# Replacements in a nanobody directed at a ThiS family protein

The binder covers a surface of helices and loops on a ThiS family protein from Candidatus Methanoperedenaceae. An early helix offers tyrosine, serine, alanine and leucine side chains, a loop presents an isoleucine between asparagine and aspartate, and the C-terminal tail lies alongside.

Target sequence: MKVKINYDYSQQALLGKEDEVEVAENTTLGELLAQIDARIIEIGEKKNIDVSGLYMLRNEELGCIVAINKKPPENLLKYKLQNGDEIDIVFGFCGG

Starting nanobody: QVQLVESGGGLVQAGGSLRLSCAASGRTSSINAMGWFRQAQGKEREFVATIISINGRPYYTNSVKGRFTISRDDATNTVYLQMNSLKPEDTAIYYCAAETGGDYGLLFEPEGYDYWGQGTQVTVSS

Computed backbone of the complex, before any changes:
């Protein structure tokens, strides 16, 4: 199934403005965000860029604001993604 | 069109500090990011730091993190690079650059920047 992600401006330098991600059935929001954080690490290593402060998860908890279809997610990180979900990521202004 | 003027380069001993300035003029409202690249003798121009206009988020290459700080004065359209704990390997021509296309996907590459200053030399002696 596919979900759409709109990245925060702070992440767009690494990830682009948006992405369409194919995920297995029963994938949770937490699993998706962990997968994206792994990509952020890989891109930072490849480009030699400090990516600290761009992770969506901190100690396995949300480190950013997430909206799914314009609403806060039920069950937060345990929310089971649905086909066609639109996910918006928002960081507050935090240095690093 | 945008014009960029760098200043603040010079000669400094290792461990010292310098502050680079980049003043932007012209169509400054079109600037989405301003940053610094450097070119050492015999090397390609490499990314140092940039700051995006929308939220002031800074980005750094790993080798300067913790030593360099980029900042922006929105009232004067001036970007600063505070360079502390300088090392001989920081010796380079430092170029200011401005991104006006709105595509953040190339913020860390020279190709993503539309306007460039003429550069200012930074030399760090051991």
């Amino acid at each position: 199934m596919k979900v759409k992600i709109n990245y925060d401006y702070s992440q767009q330098a690494l990830l682009g403005k948006e992405d369409e991600v194919e995920v297995a059935e029963n994938t949770t929001l937490g699993e998706l965000l962990a997968q994206i954080d792994a990509r952020i690490i890989e891109i930072g290593e490849k480009k030699n860029i400090d990516v600290s402060g761009l992770y969506m998860l901190r100690n396995e908890e949300l480190g950013c604001i997430v909206a799914i279809n314009k609403k806060p997610p039920e069950n937060l990180l345990k929310y089971k993604l649905q086909n066609g979900d639109e996910i918006d990521i928002v960081f507050g202004f935090c240095g690093g | 069109q945008v014009q960029l003027v760098e200043s603040g380069g010079g000669l400094v001993q290792a461990g010292g500090s310098l502050r680079l300035s980049c003043a932007a003029s012209g169509r400054t409202s079109s600037i989405n990011a301003m940053g610094w690249f450097r070119q050492a003798q015999g090397k390609e121009r490499e990314f140092v730091a940039t700051i995006i206009s929308i939220n002031g988020r800074p980005y750094y290459t790993n080798s300067v993190k913790g030593r360099f700080t980029i900042s922006r004065d929105d009232a004067t359209n001036t970007v600063y690079l505070q360079m502390n704990s300088l090392k001989p390997e920081d010796t380079a021509i430092y170029y200011c650059a401005a991104e006006t296309g709105g595509d953040y996907g190339l913020l860390f590459e020279p190709e993503g920047y539309d306007y460039w200053g003429q550069g200012t030399q930074v030399t760090v002696s051991s």

Numbering is sequential along each chain and follows no antibody scheme. The nanobody's CDR2 and CDR3 loops meet the target helix around S10 and A13, while its framework holds the target loop from N48 to S52.

All structures and binding outcomes here are computed predictions, not measurements. Each variant is built on and compared with the baseline, the best design so far.

## N55F

Binder N55, in CDR2, hydrogen-bonds to target S10. With N55F, the modelled complex seems far more loosely bound, so asparagine stays. No reliable pose emerges. Phenylalanine's side chain cannot make that bond and may be too bulky here.

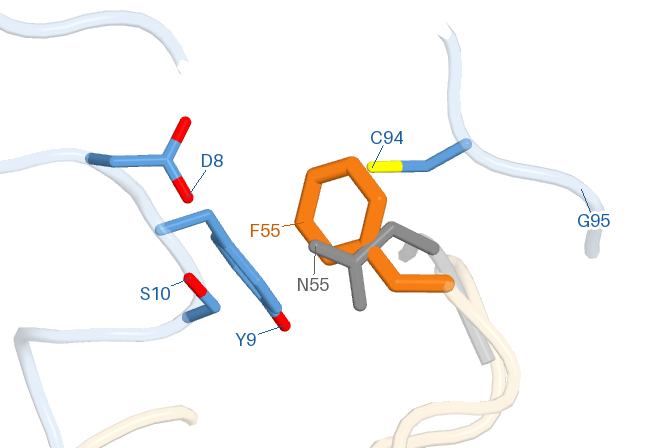
N55F near target Y9, S10 and C94, with the old side chain gray, the new one orange and target residues blue. Only one of the repeated predictions is pictured each time, with dashes for its possible hydrogen bonds; a bond that most other predictions lack is treated as absent in the text.

## Y104R, G105F, F108V and E109K

In CDR3, Y104 rests against target Q12 and A13, and F108 against target A13 and I49. Binder G105 and E109 only graze the surface. Versus the baseline, this variant is predicted to bind far worse, and it cannot be placed confidently. Losing two aromatic rings is a plausible cause, though no replacement is isolated.

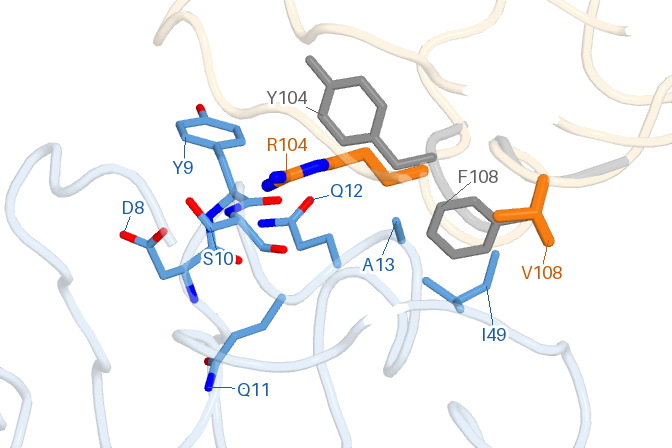
Y104R and F108V laid onto the earlier pose, near target Q12, A13 and I49.

## Y59V

In CDR2, Y59 lies against target S10 and hydrogen-bonds to its backbone. Predicted affinity after Y59V stands above that of the baseline, and the replacement is kept.

Valine touches target L54. Binder N55 trades its bond to target S10 for a backbone bond with target C94, while binder I52 gains target S10 and binder R57 moves from target L54 to F91. The smaller side chain may let CDR2 settle toward the tail.

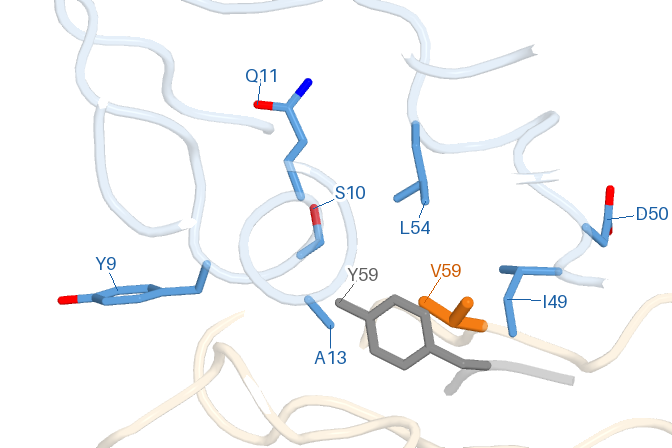
Y59V near target S10, I49 and L54.

## N55D and F108W

Binder N55 now meets target F93 and C94, and binder F108 covers target A13, L14 and I49. Consider N55D with F108W: the pair is predicted to hurt binding greatly and is discarded. With no dependable pose, the cause is uncertain. Aspartate may bury a charge, or tryptophan may overfill the hydrophobic patch.

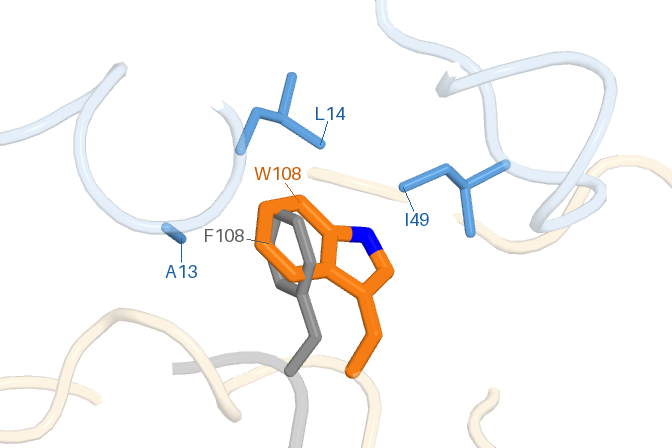
F108W near target A13, L14 and I49.

## I54T, R57Y, Y104F and G105D

In CDR2, I54 touches target Y9, while R57 meets target F91 and bonds to the target backbone at G53 and G92. Binder Y104 contacts target Y9, Q12 and A13, and binder G105 skims the last two. Set against the baseline, the variant is predicted to underperform by a wide margin.

Binder Y57 reaches target S10, G53, F91 and F93, but T54 nearly loses target Y9, F104 loses target Q12, and D105 makes only glancing contact. The bond to target C94 also disappears. These losses may together outweigh the new packing.

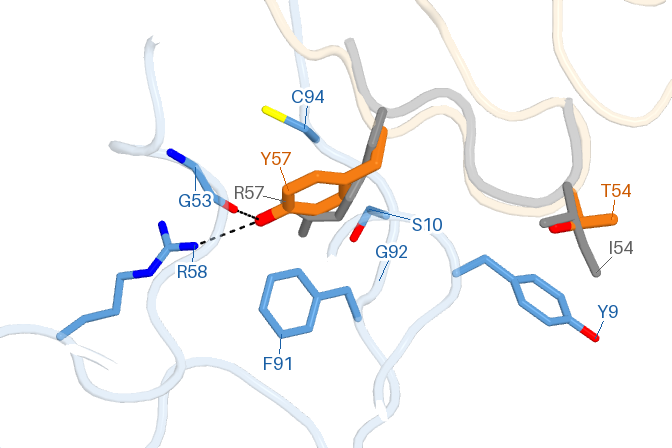
R57Y and I54T near target Y9, S10, G53 and F91.

## I52V, G56S, R57D and Y104M

In CDR2, I52 touches target S10 and G56 brushes target C94. Binder R57 and Y104 hold the contacts just described. For this variant, we would expect binding far weaker than the baseline's. No convincing pose results, perhaps partly because aspartate lacks arginine's reach and its ability to donate hydrogen bonds.

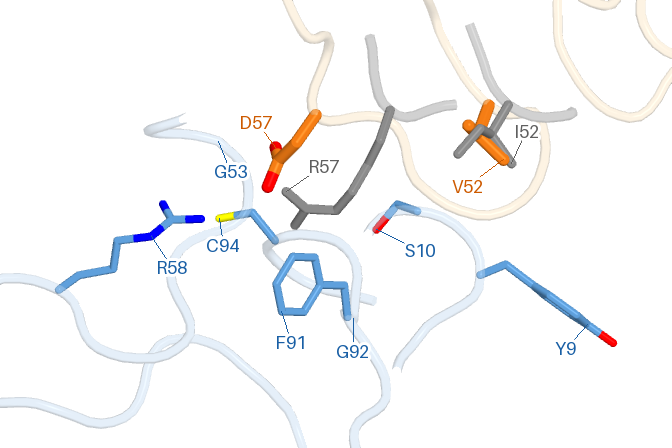
R57D and I52V near target S10, G53, F91 and G92.

## I52M and G105T

Binder I52 sits against target S10, while binder G105 scarcely reaches target Q12 and A13. With I52M and G105T, the modelled complex seems more tightly bound, and both join Y59V in the baseline.

Methionine spans target Y9 and S10, and threonine fits against target Q12, G16 and K17. Each appears to fill unused space, although their contributions cannot be separated.

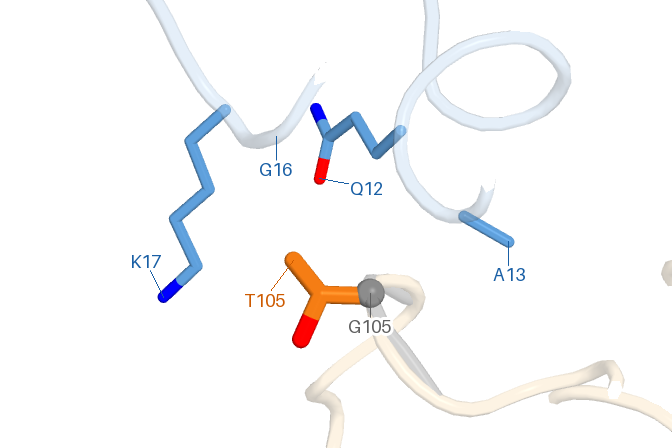
G105T near target Q12, A13, G16 and K17.

## Y104R

In this baseline, binder Y104 leans on target Y9. Versus the baseline, Y104R is predicted to bind far worse, so tyrosine remains.

Arginine still touches target Y9 and hydrogen-bonds to target Q12, but it brings a positive charge close to target K17. Binder I54 also loses target Y9, and binder T105 loses target Q12. Repulsion and disturbed packing probably cost more than the new bond returns.

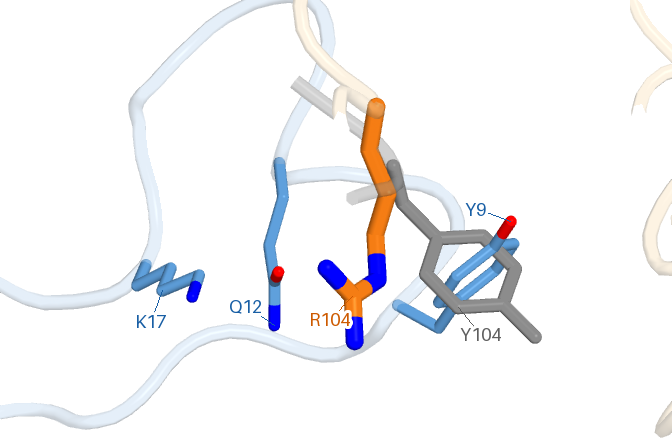
Y104R near target Y9, Q12 and K17.

## S53T and V59Y

In CDR2, S53 has no persistent contact, and V59 now only skirts target I49, D50 and L54. Predicted affinity after S53T and V59Y stands about level with that of the baseline, which is retained.

Threonine also lacks a lasting contact. Binder Y59 and N55 regain their bonds to target S10, while CDR2 gives up its bond to target C94 and its packing against target F91. The two arrangements seem to be an even trade here.

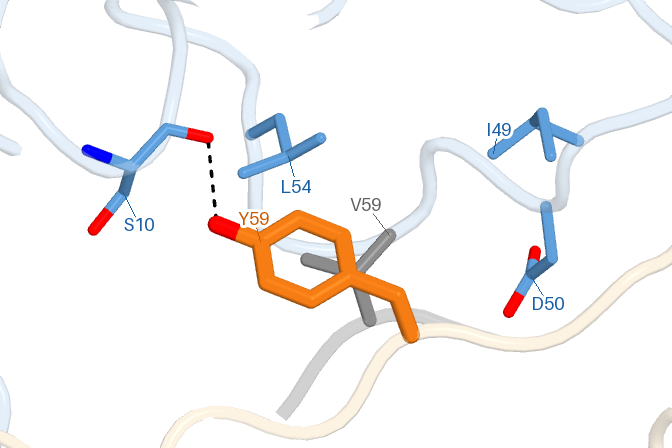
V59Y near target S10, I49, D50 and L54.

## R57L, P58F, T105K and L107I

Binder R57 engages target F91, G92 and C94, and binder T105 meets target Q12, G16 and K17. Binder P58 and L107 make marginal contact. Taken together, the replacements are predicted to hurt binding severely and are dropped. No trustworthy pose is available, but leucine cannot supply side-chain hydrogen bonds, and lysine may repel target K17.

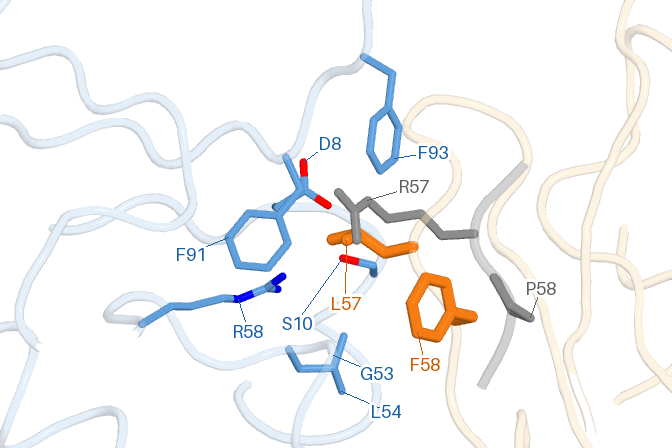
R57L and P58F near target S10, L54, F91 and F93.

## Y104L and T105P

Binder Y104 touches target Y9, and binder T105 touches target Q12, G16 and K17. Against the baseline, this pair is predicted to fall far short.

The pose shifts, with leucine meeting target Q12 and G16 and proline meeting target Y9, Q12 and A13. CDR2 gains some contacts but loses its bonds to target G92 and C94. Proline's restricted backbone, the missing ring or both may reseat the nanobody.

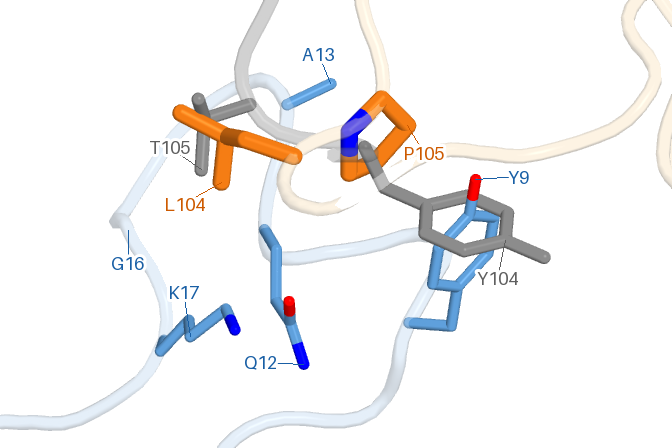
T105P and Y104L near target Y9, Q12, A13 and G16.

## Y104W and T105R

Binder Y104 again starts against target Y9, and binder T105 against target Q12, G16 and K17. For this variant, we would expect much weaker binding than the baseline's.

Tryptophan covers target Y9, Q12 and A13, but arginine merely grazes target A13. Binder M52 and I54 both lose target Y9, suggesting that larger CDR3 side chains can disturb CDR2 packing.

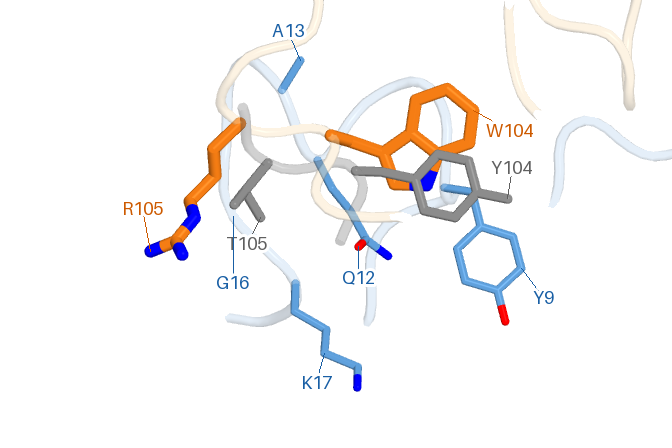
Y104W and T105R near target Y9, Q12, A13 and K17.

## N55I, D103G, Y104M and F108L

Binder N55 meets the target's tail. In CDR3, D103 brushes target K17, Y104 touches target Y9, and F108 covers target A13, L14 and I49. With these replacements, the modelled complex seems far more loosely bound, and its pose is unresolved. Removing two rings and a polar CDR2 side chain may strip away too much support.

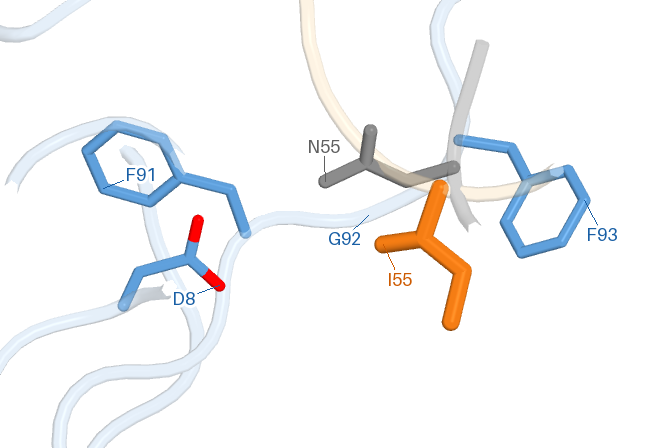
N55I laid onto the earlier pose, near target D8, F91, G92 and F93.

## N55Y, P58N, V59I and F108Y

Binder N55 contacts target F93 and C94, binder P58 and V59 touch the target lightly, and binder F108 occupies the hydrophobic patch. Versus the baseline, the variant is predicted to bind far worse.

Binder Y55 and N58 leave the tail, and I59 remains peripheral. Binder Y108 reaches target I43 and K47 but loses target A13. Either new tyrosine may be too large for its predecessor's seat.

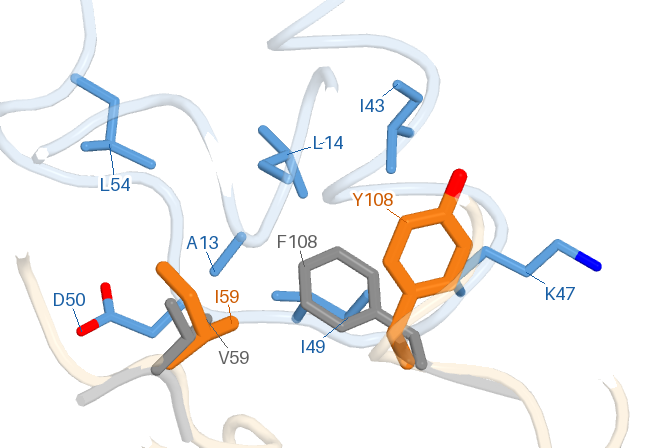
F108Y and V59I near target A13, L14, K47 and I49, with the old binder laid onto the new pose.

## I54V

Binder I54 rests on target Y9. Predicted affinity after I54V stands about level with the baseline's, and isoleucine stays. Valine, one carbon shorter, only brushes target Y9 and F93, so close packing here probably contributes little.

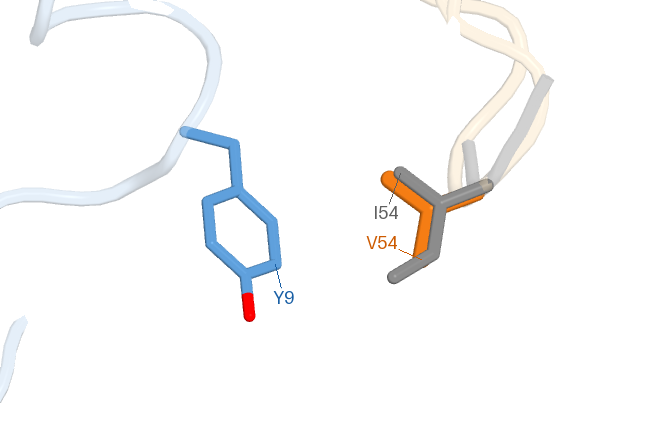
I54V beside target Y9.

## S29F, R57Y, V59Y and E99F

Binder R57 engages target F91, G92 and C94, and binder V59 skirts target I49, D50 and L54. Neither S29 in CDR1 nor E99 in CDR3 has a stable contact. As a group, the replacements are predicted to help binding, and they enter the baseline.

Binder Y57 lies against target S10, L54 and F93, and binder Y59 against target S10 and A13. Both Y59 and N55 hydrogen-bond to target S10, the bond to target C94 is lost, and binder Y104 moves from target Y9 to A13. The paired tyrosines may enclose the serine more effectively. Neither new phenylalanine steadily touches the target, but indirect effects cannot be excluded.

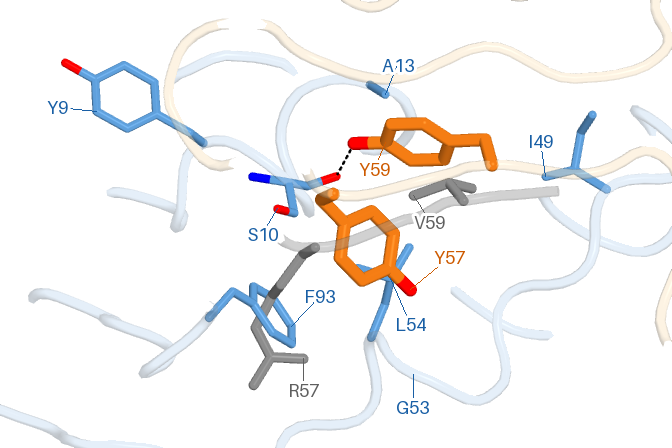
R57Y and V59Y near target S10, A13, L54 and F93.

## F108M

Binder F108 now contacts target A13, L14, K47 and I49. Set against the baseline, F108M is predicted to underperform badly and is not kept.

Methionine retains only target A13 and I49, and binder T61 loses a hydrogen bond to target N48. A flexible chain apparently covers this patch less well than a flat ring.

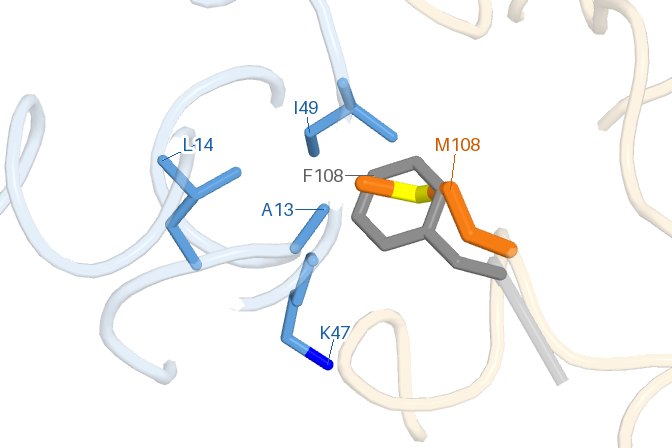
F108M near target A13, L14, K47 and I49.

## The resulting design

The best design carries S29F, I52M, R57Y, E99F and G105T, with position 59 restored to tyrosine. It is predicted to bind far better than the starting nanobody, and its interface is modelled with confidence.

Final sequence: QVQLVESGGGLVQAGGSLRLSCAASGRTFSINAMGWFRQAQGKEREFVATIMSINGYPYYTNSVKGRFTISRDDATNTVYLQMNSLKPEDTAIYYCAAFTGGDYTLLFEPEGYDYWGQGTQVTVSS

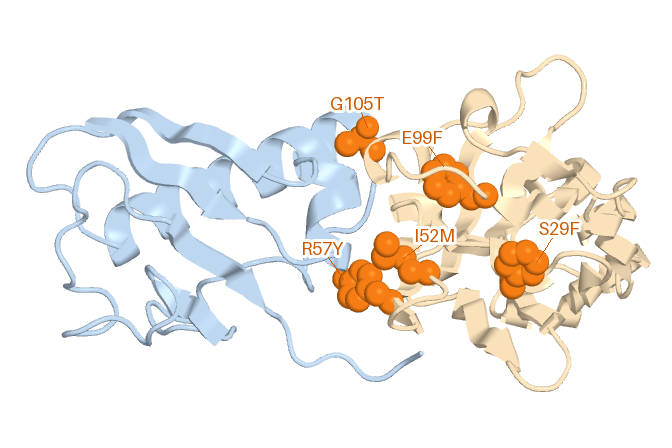
The whole final complex, with the target pale blue, the binder pale orange and side chains that differ from the start as orange spheres.

## What this target wants from a binder

The predictions most clearly favor two aromatic residues in CDR3: F108 over target A13, L14, K47 and I49, and Y104 beside target Q12 and A13. Every variant altering either fares far worse, even with another aromatic, although only Y104R and F108M are tested alone.

In CDR2, they favor the small, polar N55 and tyrosines at 57 and 59 around target S10. The tyrosines depend on context: valine is preferred at 59 in the starting design, and R57Y also occurs in a much poorer variant. Hydrophobic side chains at 52 and 54 suit target Y9, with valine tolerated at 54. Binder M52 and T105 are favored as a pair, though T105 is not among the main final contacts.

Framework residues F47, Y60, T61, N62 and K65, never varied, hold the target loop through packing against target I49, hydrogen bonds and a salt bridge to target D50. The predictions argue against a bulky side chain at binder position 55, reduced hydrophobic coverage at 108, and positive charge at 104, and perhaps 105, near target K17.